Designing a minibinder against LptE

The starting design is an 89-residue minibinder modelled against LptE, a lipopolysaccharide-assembly lipoprotein, here from Aquificota.

Target sequence: MPSPAPKFCGPQEKALTKILTTLLVVITTLGCGYRLAGRGPNPAQVDLKGKSISIHILKNDTGEPDVEYIITTALISELIRTPQVQVVRRDKYADYILEGNVTKYHKEVLSMDYRGTAQYYRLVVTIKLRIQDPSSGKTIKLGSFSEDAEFHMASDVELSKAREREALKRISQELAQRLSASLL

Starting design: DEIEKKIDVEKMIKEGKSFEEIILEMLKIAPEFIKDGKIELEYDEKKNEIIVKKEDGKPLIPLGKNPEESGEIAQVAAIMIEQLIEEAN

Predicted starting complex, target first:
């Protein structure tokens, strides 16, 4: 049984149409502005275009072994692929030195099955980065970078470890991309 | 050689090990061999790449079927191994 909807009578429908059209234009304009503001990469905190950088292995302040190597590998790989910056092996040849710490490696349970067994995890990894300028002796704090990735538990322990490592790899690549954006 | 028994990058690539897993395996072994003079880092000017070499001049990380991937692996490994050696000194 269809319900009749009351309508405004008379000339007020034209005014409502104009108001709705104006609101649509405003929403479209605001949406376009929001997309520009929300889509851009973070502004560069340091401009290293045409400069050289050496990259130190991050210190691992977490209880998870080997995380610093996996993350540092991703940082170096990202910067090697970045033609605006030159990666050098030795500090004495570098304009800047990248240092940092892995400060958080944490797994959160996202879902459980009906028996209370974890089905999905979110892995959260945080690093704290800084740039040393040897010519001035100053340190530029880039701050903390945090990324997460989800992974599904498997019944096999080795497969579950492999999925966690793949989640860490995805996080490391995202962290590396954020580092690159901060330097360019 | 003892190094070759512990590290075979081409085998790890064929086994489907990730780039990061290969780097990690090399980092576990190479620092001791570099302190003993069994491994040397060499810059390949033609490719603008760093190569990990054995005493006999043969590469520990050979550029195999995927030279672009193998070259990046060698470059990242050399950078990180050199940092570990500097920290040990």
């Amino acid at each position: 049984m269809p319900s009749p909807a009351p309508k405004f009578c008379g000339p007020q429908e034209k005014a409502l149409t104009k108001i709705l059209t104006t609101l649509l234009v405003v929403i479209t304009t605001l949406g376009c502005g929001y997309r520009l503001a929300g889509r851009g990469p973070n502004p560069a905190q340091v401009d290293l275009k045409g400069k050289s950088i050496s990259i130190h292995i991050l210190k691992n302040d977490t209880g998870e072994p080997d995380v610093e190597y996996i993350i540092t590998t991703a940082l170096i790989s990202e910067l090697i692929r970045t033609p605006q910056v030159q990666v050098v092996r030795r500090d004495k040849y570098a304009d800047y030195i990248l240092e940092g710490n892995v400060t958080k490696y944490h797994k959160e349970v996202l879902s459980m099955d009906y028996r209370g067994t974890a089905q999905y995890y979110r892995l959260v990894v945080t690093i704290k980065l800084r740039i040393q300028d040897p010519s001035s002796g100053k340190t530029i704090k880039l701050g903390s970078f945090s990324e997460d990735a989800e992974f599904h538990m498997a019944s096999d322990v080795e497969l579950s470890k492999a999925r966690e490592r793949e989640a860490l790899k995805r996080i490391s690549q995202e962290l590396a991309q954020r580092l690159s954006a901060s330097l360019l | 050689d003892e190094i070759e028994k512990k590290i075979d990058v081409e085998k790890m690539i064929k086994e489907g090990k990730s780039f990061e897993e290969i780097i990690l395996e090399m980092l576990k072994i190479a620092p001791e061999f570099i302190k003993d003079g069994k491994i040397e880092l060499e810059y390949d000017e033609k490719k603008n790449e760093i190569i990990v070499k054995k005493e006999d001049g043969k590469p520990l990380i050979p550029l195999g079927k995927n030279p672009e991937e193998s070259g990046e692996i060698a470059q990242v490994a050399a950078i990180m191994i050199e940092q570990l050696i500097e920290e040990a000194n």

The binder's second and third helices lie against a target helix bearing Y69, T72, T73 and I76. Binder L24, L27, V76 and M80 supply hydrophobic contacts there, while binder E21, E72 and E82 form salt bridges with target arginines. All structures and binding outcomes here are computed predictions, not measurements. Each round mutates the current lead, at first the starting design, and is compared with it.

Round 1. Problem: Is E72→L + I79→M predicted to improve binding? Solution: No, predicted binding stays about the same, and the lead is unchanged. In the binder's third helix, L72 trades a hydrogen bond to target S77 and a salt bridge to target R81 for contact with target I80. M79 keeps target I76 and R89 and also reaches V87, while binder Q83 gains backbone hydrogen bonds. Gains may offset losses.

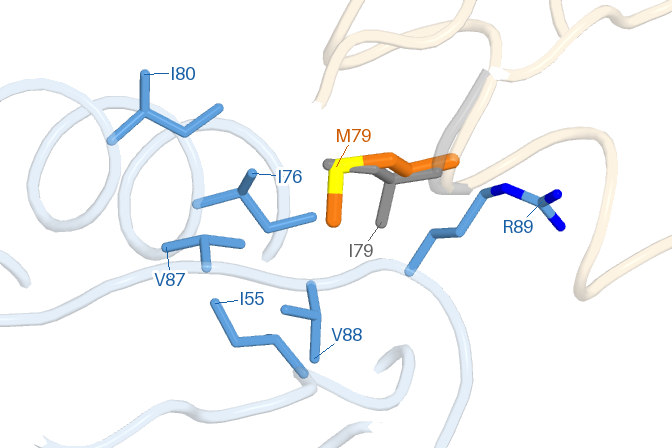
I79→M near target I76, V87 and R89, with the old side chain gray, the new one orange and target residues blue. Each close-up shows one of several predicted models, with close polar atoms joined by dashes; the description keeps to bonds found in a majority of the models.

Round 2. Problem: After E21→G + I79→V, should the binder attach better than before? Solution: No, it is predicted to attach less well, and the pair is dropped. The model cannot place this variant reliably. Glycine removes the salt bridge to target R165 and may destabilize the second helix, while valine has less reach toward target I76 and R89. Either could be responsible.

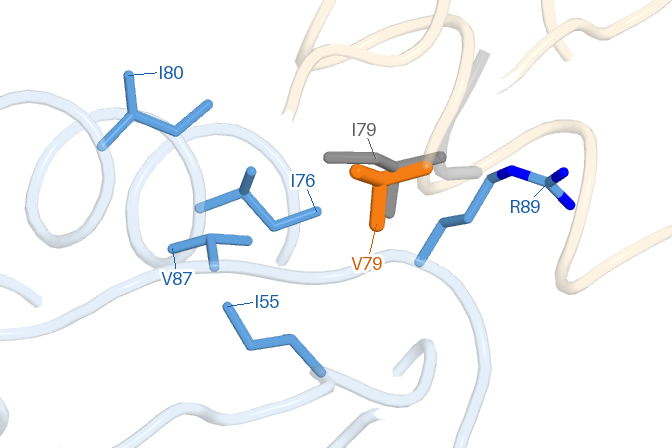
I79→V beside target I76, V87 and R89.

Round 3. Problem: What does E72→K + V76→F do to the interaction? Solution: It is predicted to loosen it greatly, so neither is kept. With no dependable pose, the causes are inferred. Lysine puts a positive charge where glutamate paired with target R81, and phenylalanine may be too bulky for valine's place against target T73 and I76.

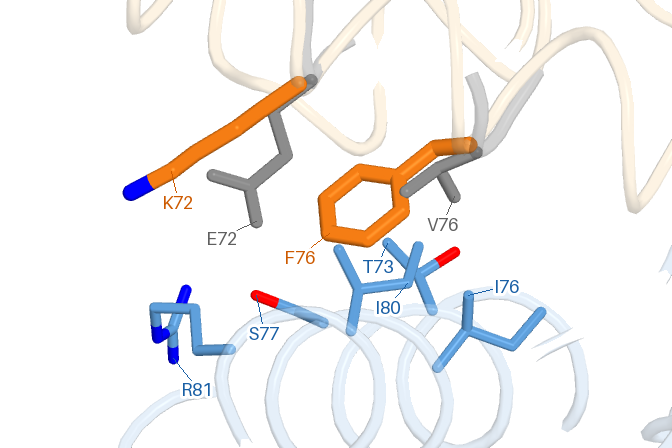
V76→F + E72→K with target T73, I76, S77 and R81.

Round 4. Problem: Consider F19→K + P31→K. Does it raise, lower or preserve binding? Solution: It raises predicted binding greatly, and this variant becomes the current lead. Both mutations lie in the second helix. K31 hydrogen-bonds to target Y69, where proline had no steady contact. K19 gives up phenylalanine's contact with target T73 and sits near the like-charged target R81, hardly an obvious benefit. The pose shifts, binder K28 gains a salt bridge to target D66, and binder I50 leaves target R89. Removing proline may also steady the helix, but neither mutation can be credited alone.

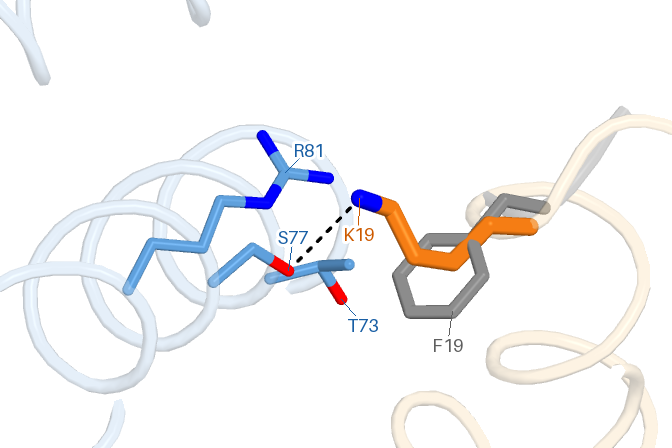
F19→K near target T73, S77 and R81.

Round 5. Problem: Does L24→F + E82→K make the binder less sticky toward the target? Solution: Yes, it is predicted to be less sticky, and the lead stands. F24 touches target D66 and Y69 as leucine did, but K82 replaces a salt bridge to target R90 with likely repulsion. Binder K28 also loses its salt bridge, and binder Q83 its hydrogen bond to the target R89 backbone. The charge reversal is a plausible cause, though the larger ring may contribute.

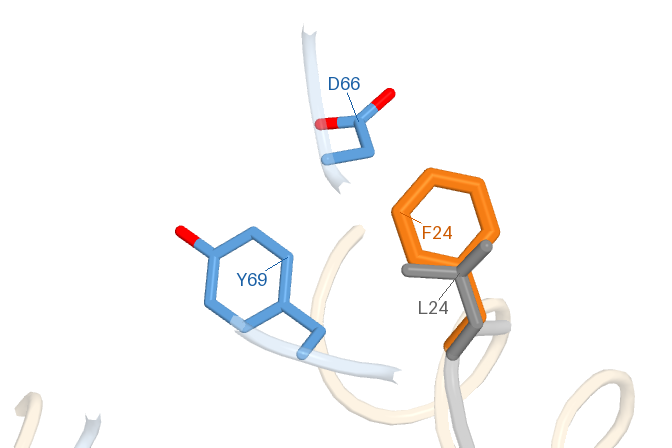
L24→F against target D66 and Y69.

Round 6. Problem: Does E20→K + L41→Y make the binder bind better? Solution: No, predicted binding is far worse, and both are discarded. No trustworthy pose emerges. Binder E20 lay against target T73 and K169, so lysine there may be repelled. L41, on the binder's second strand, had no steady target contact, but tyrosine could disturb the fold.

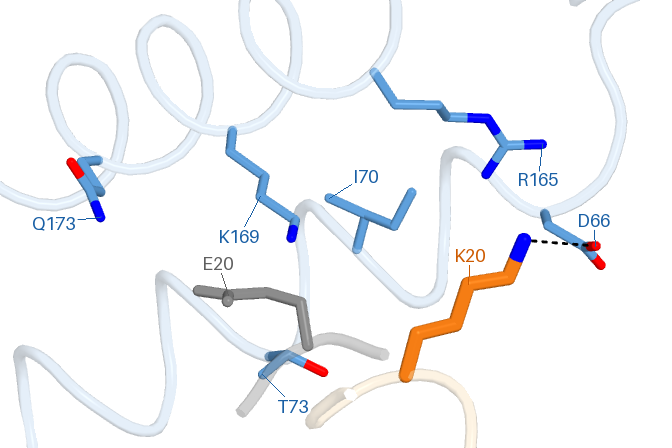
E20→K near target T73, R165 and K169.

Round 7. Problem: After K19→H + K28→H, does the binder attach better? Solution: No, it is expected to attach about as before, and the lead keeps its lysines. H19 avoids the like-charge encounter with target R81 but makes no steady contact. H28 holds target D66 by a hydrogen bond instead of a salt bridge, and binder E72 loses its bond to target S77. Neither lysine seems indispensable.

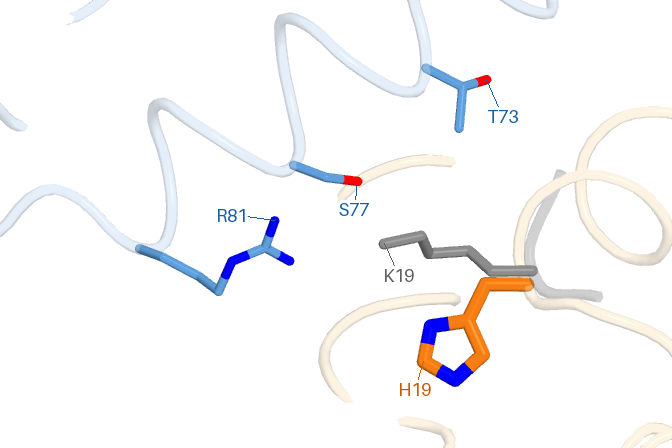
K19→H near target T73, S77 and R81.

Round 8. Problem: What does Q83→E + E86→Q do to the interaction? Solution: Nothing notable is predicted, so the lead stays. Late in the third helix, E83 still rests against target H56 and I57 but loses hydrogen bonds to H56 and the R89 backbone. Binder residue 86 only grazes the target in either form. The swap preserves net charge, and those hydrogen bonds appear to matter little.

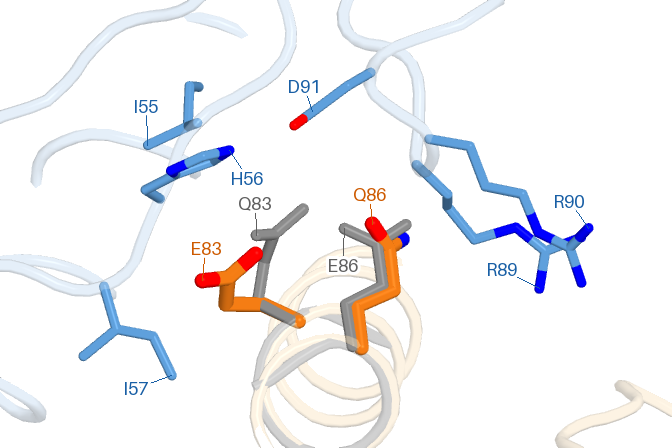
Q83→E + E86→Q beside target H56, I57, R89 and R90.

Round 9. Problem: Consider E72→D + M80→K. Does it raise, lower or preserve binding? Solution: It lowers predicted binding sharply and is rejected. The variant's placement is uncertain. Binder M80 nestled among target I57, Y69, T72, T73 and I76, where burying a charge would probably be costly. Aspartate at binder position 72 keeps the negative charge but may fall short of target S77 and R81.

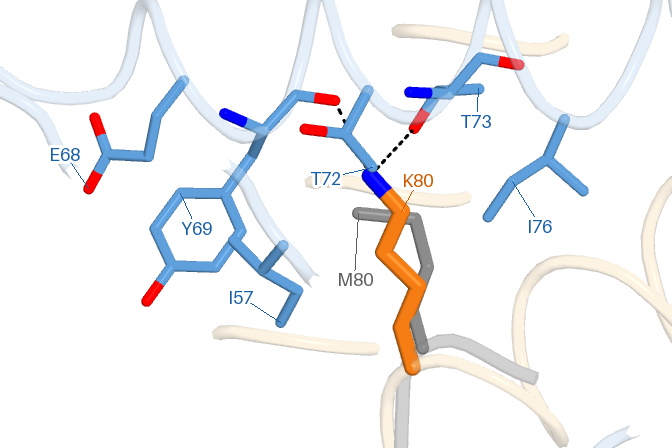
M80→K among target I57, Y69, T72, T73 and I76.

Round 10. Problem: Does K31→L + L84→I make the binder less sticky? Solution: Yes, the model predicts it is less sticky, and the lead is retained. Leucine cannot make lysine's hydrogen bond to target Y69 and merely brushes the ring. I84, in the third helix, still meets target I57. The lost bond is the visible difference, though isoleucine's branching may also suit the helix less.

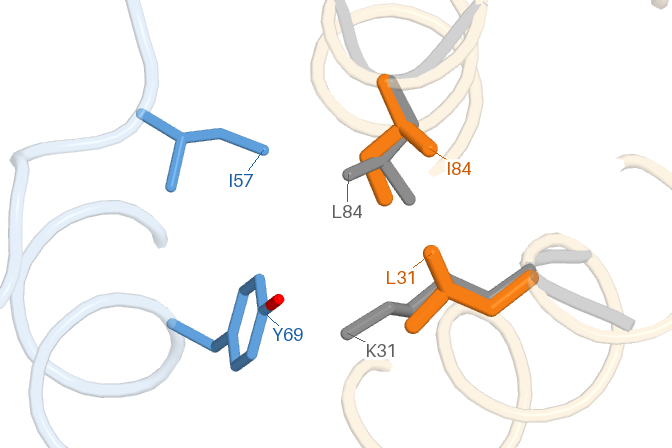
L84→I + K31→L with target I57 and Y69.

Round 11. Problem: Does P62→F + Q75→M improve binding? Solution: Yes, predicted binding goes up, and this variant becomes the current lead. M75 lies against target I80, as glutamine did, but offers it a more hydrophobic partner. Position 62, on the binder's fourth strand, has no steady target contact before or after, so any effect there is probably indirect. Binder E82 also gains a salt bridge to target R89. The mutations' shares cannot be separated.

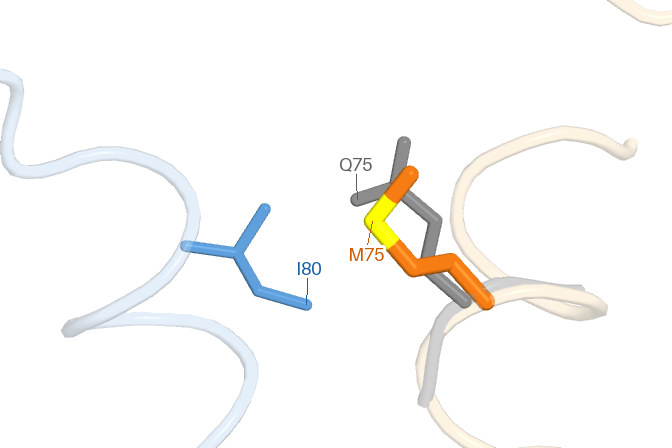
Q75→M beside target I80.

Round 12. Problem: After E2→K + A74→M, does the binder attach better? Solution: Yes, it is predicted to attach better, and both mutations join the current lead. Neither position 2, in a loop, nor position 74, in the third helix, steadily touches the target before or after. Binder E21 gains a salt bridge to target K169, but the contacts do not explain how these mutations help.

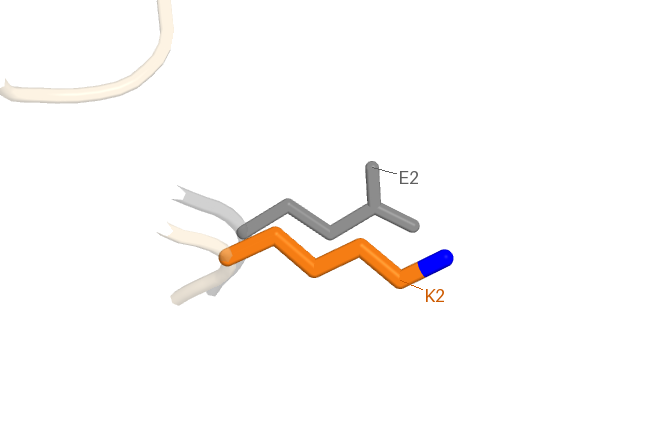
E2→K, with no target residue close enough to be drawn.

Round 13. Problem: What does M80→Y + E82→Q do to the interaction? Solution: It loosens the predicted interaction greatly, and neither is adopted. Y80 stays among target I57, T72 and I76 and hydrogen-bonds to target T73 and the Y69 backbone. Q82, however, loses the salt bridge to target R89. Despite new contacts for binder E20 and Q83, binder E21 loses target K169, and binder K31 its bond to target Y69. A rigid, polar ring may fit this hollow worse than flexible methionine, with the lost charge adding to the cost.

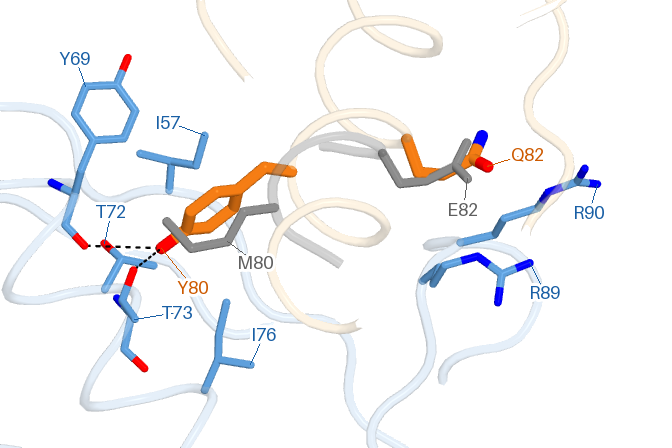
M80→Y + E82→Q with target I57, Y69, T73, I76 and R89.

Round 14. Problem: Consider I23→H + L24→K. Does it raise, lower or preserve binding? Solution: It lowers predicted binding severely, leaving the lead in place. The model finds no convincing arrangement. Binder L24 covered target D66 and Y69, while binder I23 only skimmed target T73. Polar replacements may spoil both that cover and the binder's own packing, even with target D66 available to pair with lysine.

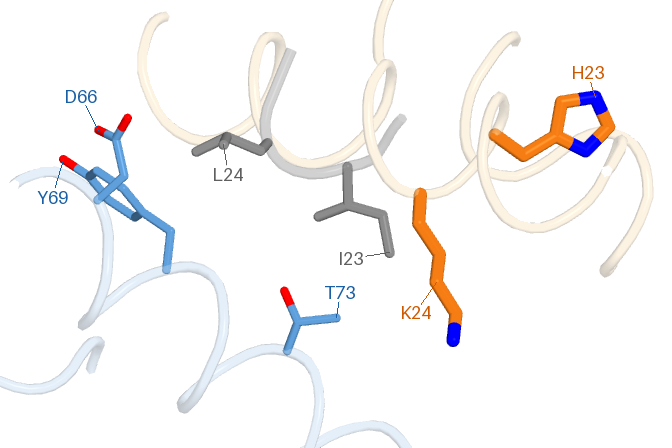
L24→K + I23→H near target D66, Y69 and T73, with the variant laid onto the earlier design's pose.

Round 15. Problem: Does L24→A + L41→A make the binder less sticky? Solution: Yes, it is predicted to be less sticky, so the leucines stay. A24 retains target Y69 but no longer reaches D66, and A41 loses a faint touch on target R89. Binder K28 settles against target D66 and Y69, but binder S18 and E21 let go of target K169, and binder K31 loses its hydrogen bond. Alanine may leave too much space unfilled.

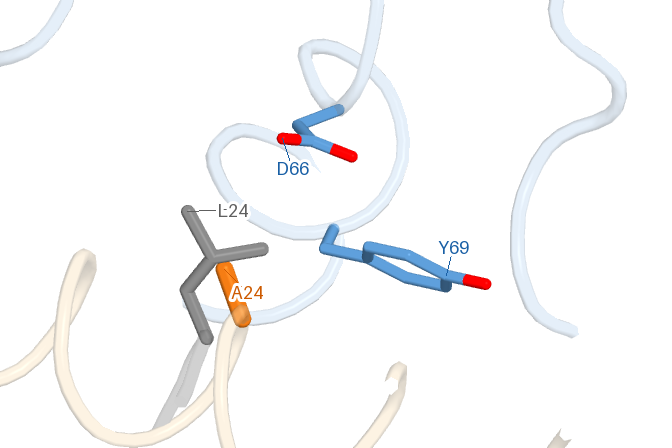
L24→A beside target D66 and Y69.

Round 16. Problem: Does S18→W + Y43→E improve binding? Solution: No, predicted binding is worse, and the pair is set aside. In a binder loop, W18 leans on target K169 in place of serine's hydrogen bond. On the second strand, E43 turns a glancing contact with target R89 into a salt bridge. Binder E20 loses target K169 and binder I79 loses target V87, so the new bridge apparently does not repay the disruption.

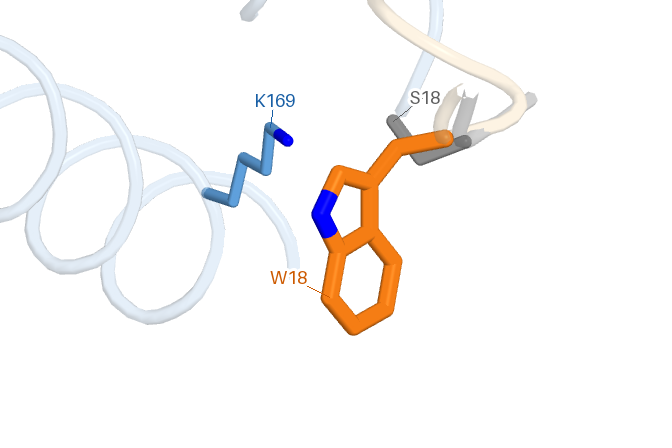
S18→W near target K169, with the old binder laid onto the new pose.

Round 17. Problem: After K31→E + E72→S, does the binder attach better? Solution: No, it is predicted to attach far less well, and neither is kept. No reliable pose is available. Glutamate replaces the lysine that bonded to target Y69 and may be repelled by target D66. Serine is probably too short to reach target I80 or R81, whereas the leucine tolerated in round 1 still touched I80.

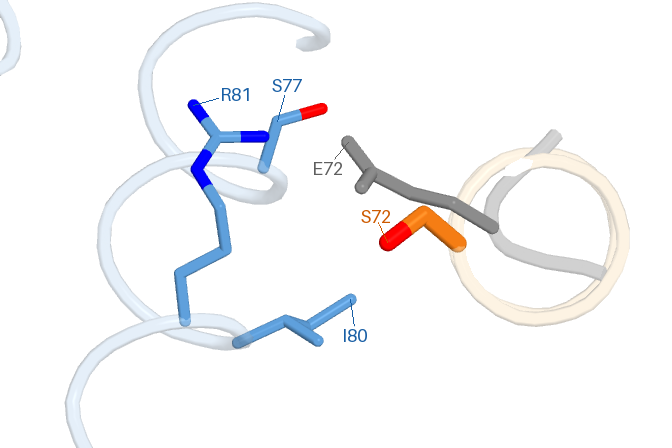
E72→S near target S77, I80 and R81.

The best design overall comes from round 12 and carries E2→K + F19→K + P31→K + P62→F + A74→M + Q75→M. It is predicted to bind far better than the start, with a confidently modelled interface.

Final design: DKIEKKIDVEKMIKEGKSKEEIILEMLKIAKEFIKDGKIELEYDEKKNEIIVKKEDGKPLIFLGKNPEESGEIMMVAAIMIEQLIEEAN

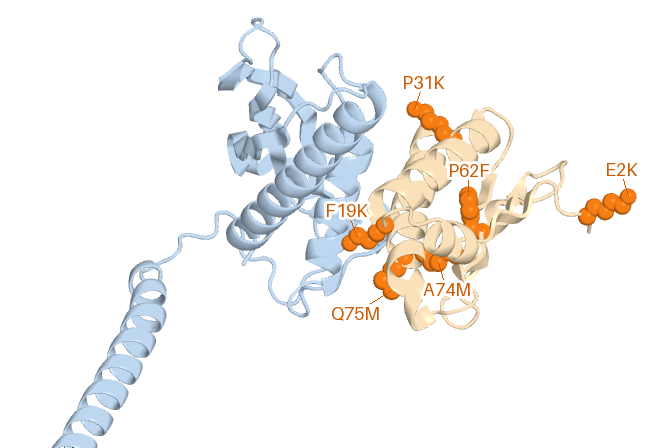
The final complex, with the target pale blue, the binder pale orange and side chains that differ from the start as orange spheres.

Because the mutations came in pairs, the lessons for single positions are inferences. The predictions favor a hydrophobic center: binder M80 among target I57, Y69, T72, T73 and I76, flanked by compact V76, isoleucine or methionine at 79, and L84. They also favor binder L24 and L27 against target Y69, and M75 against target I80.

Around that center, the predictions favor complementary polar groups: binder E20 and E21 toward target K169, binder E82 toward target R89 and R90, binder K31 bonding to target Y69, and lysine or histidine at 28 facing target D66. Binder position 72 appears to need enough length to reach target I80 or R81, as glutamate or leucine provides. The substitutions to avoid, on these predictions, are lysine at binder positions 20, 72 or 82 near the target's positive charges, charged or aromatic residues at 76 or 80 in the forms tried, and a larger, smaller or charged replacement for L24.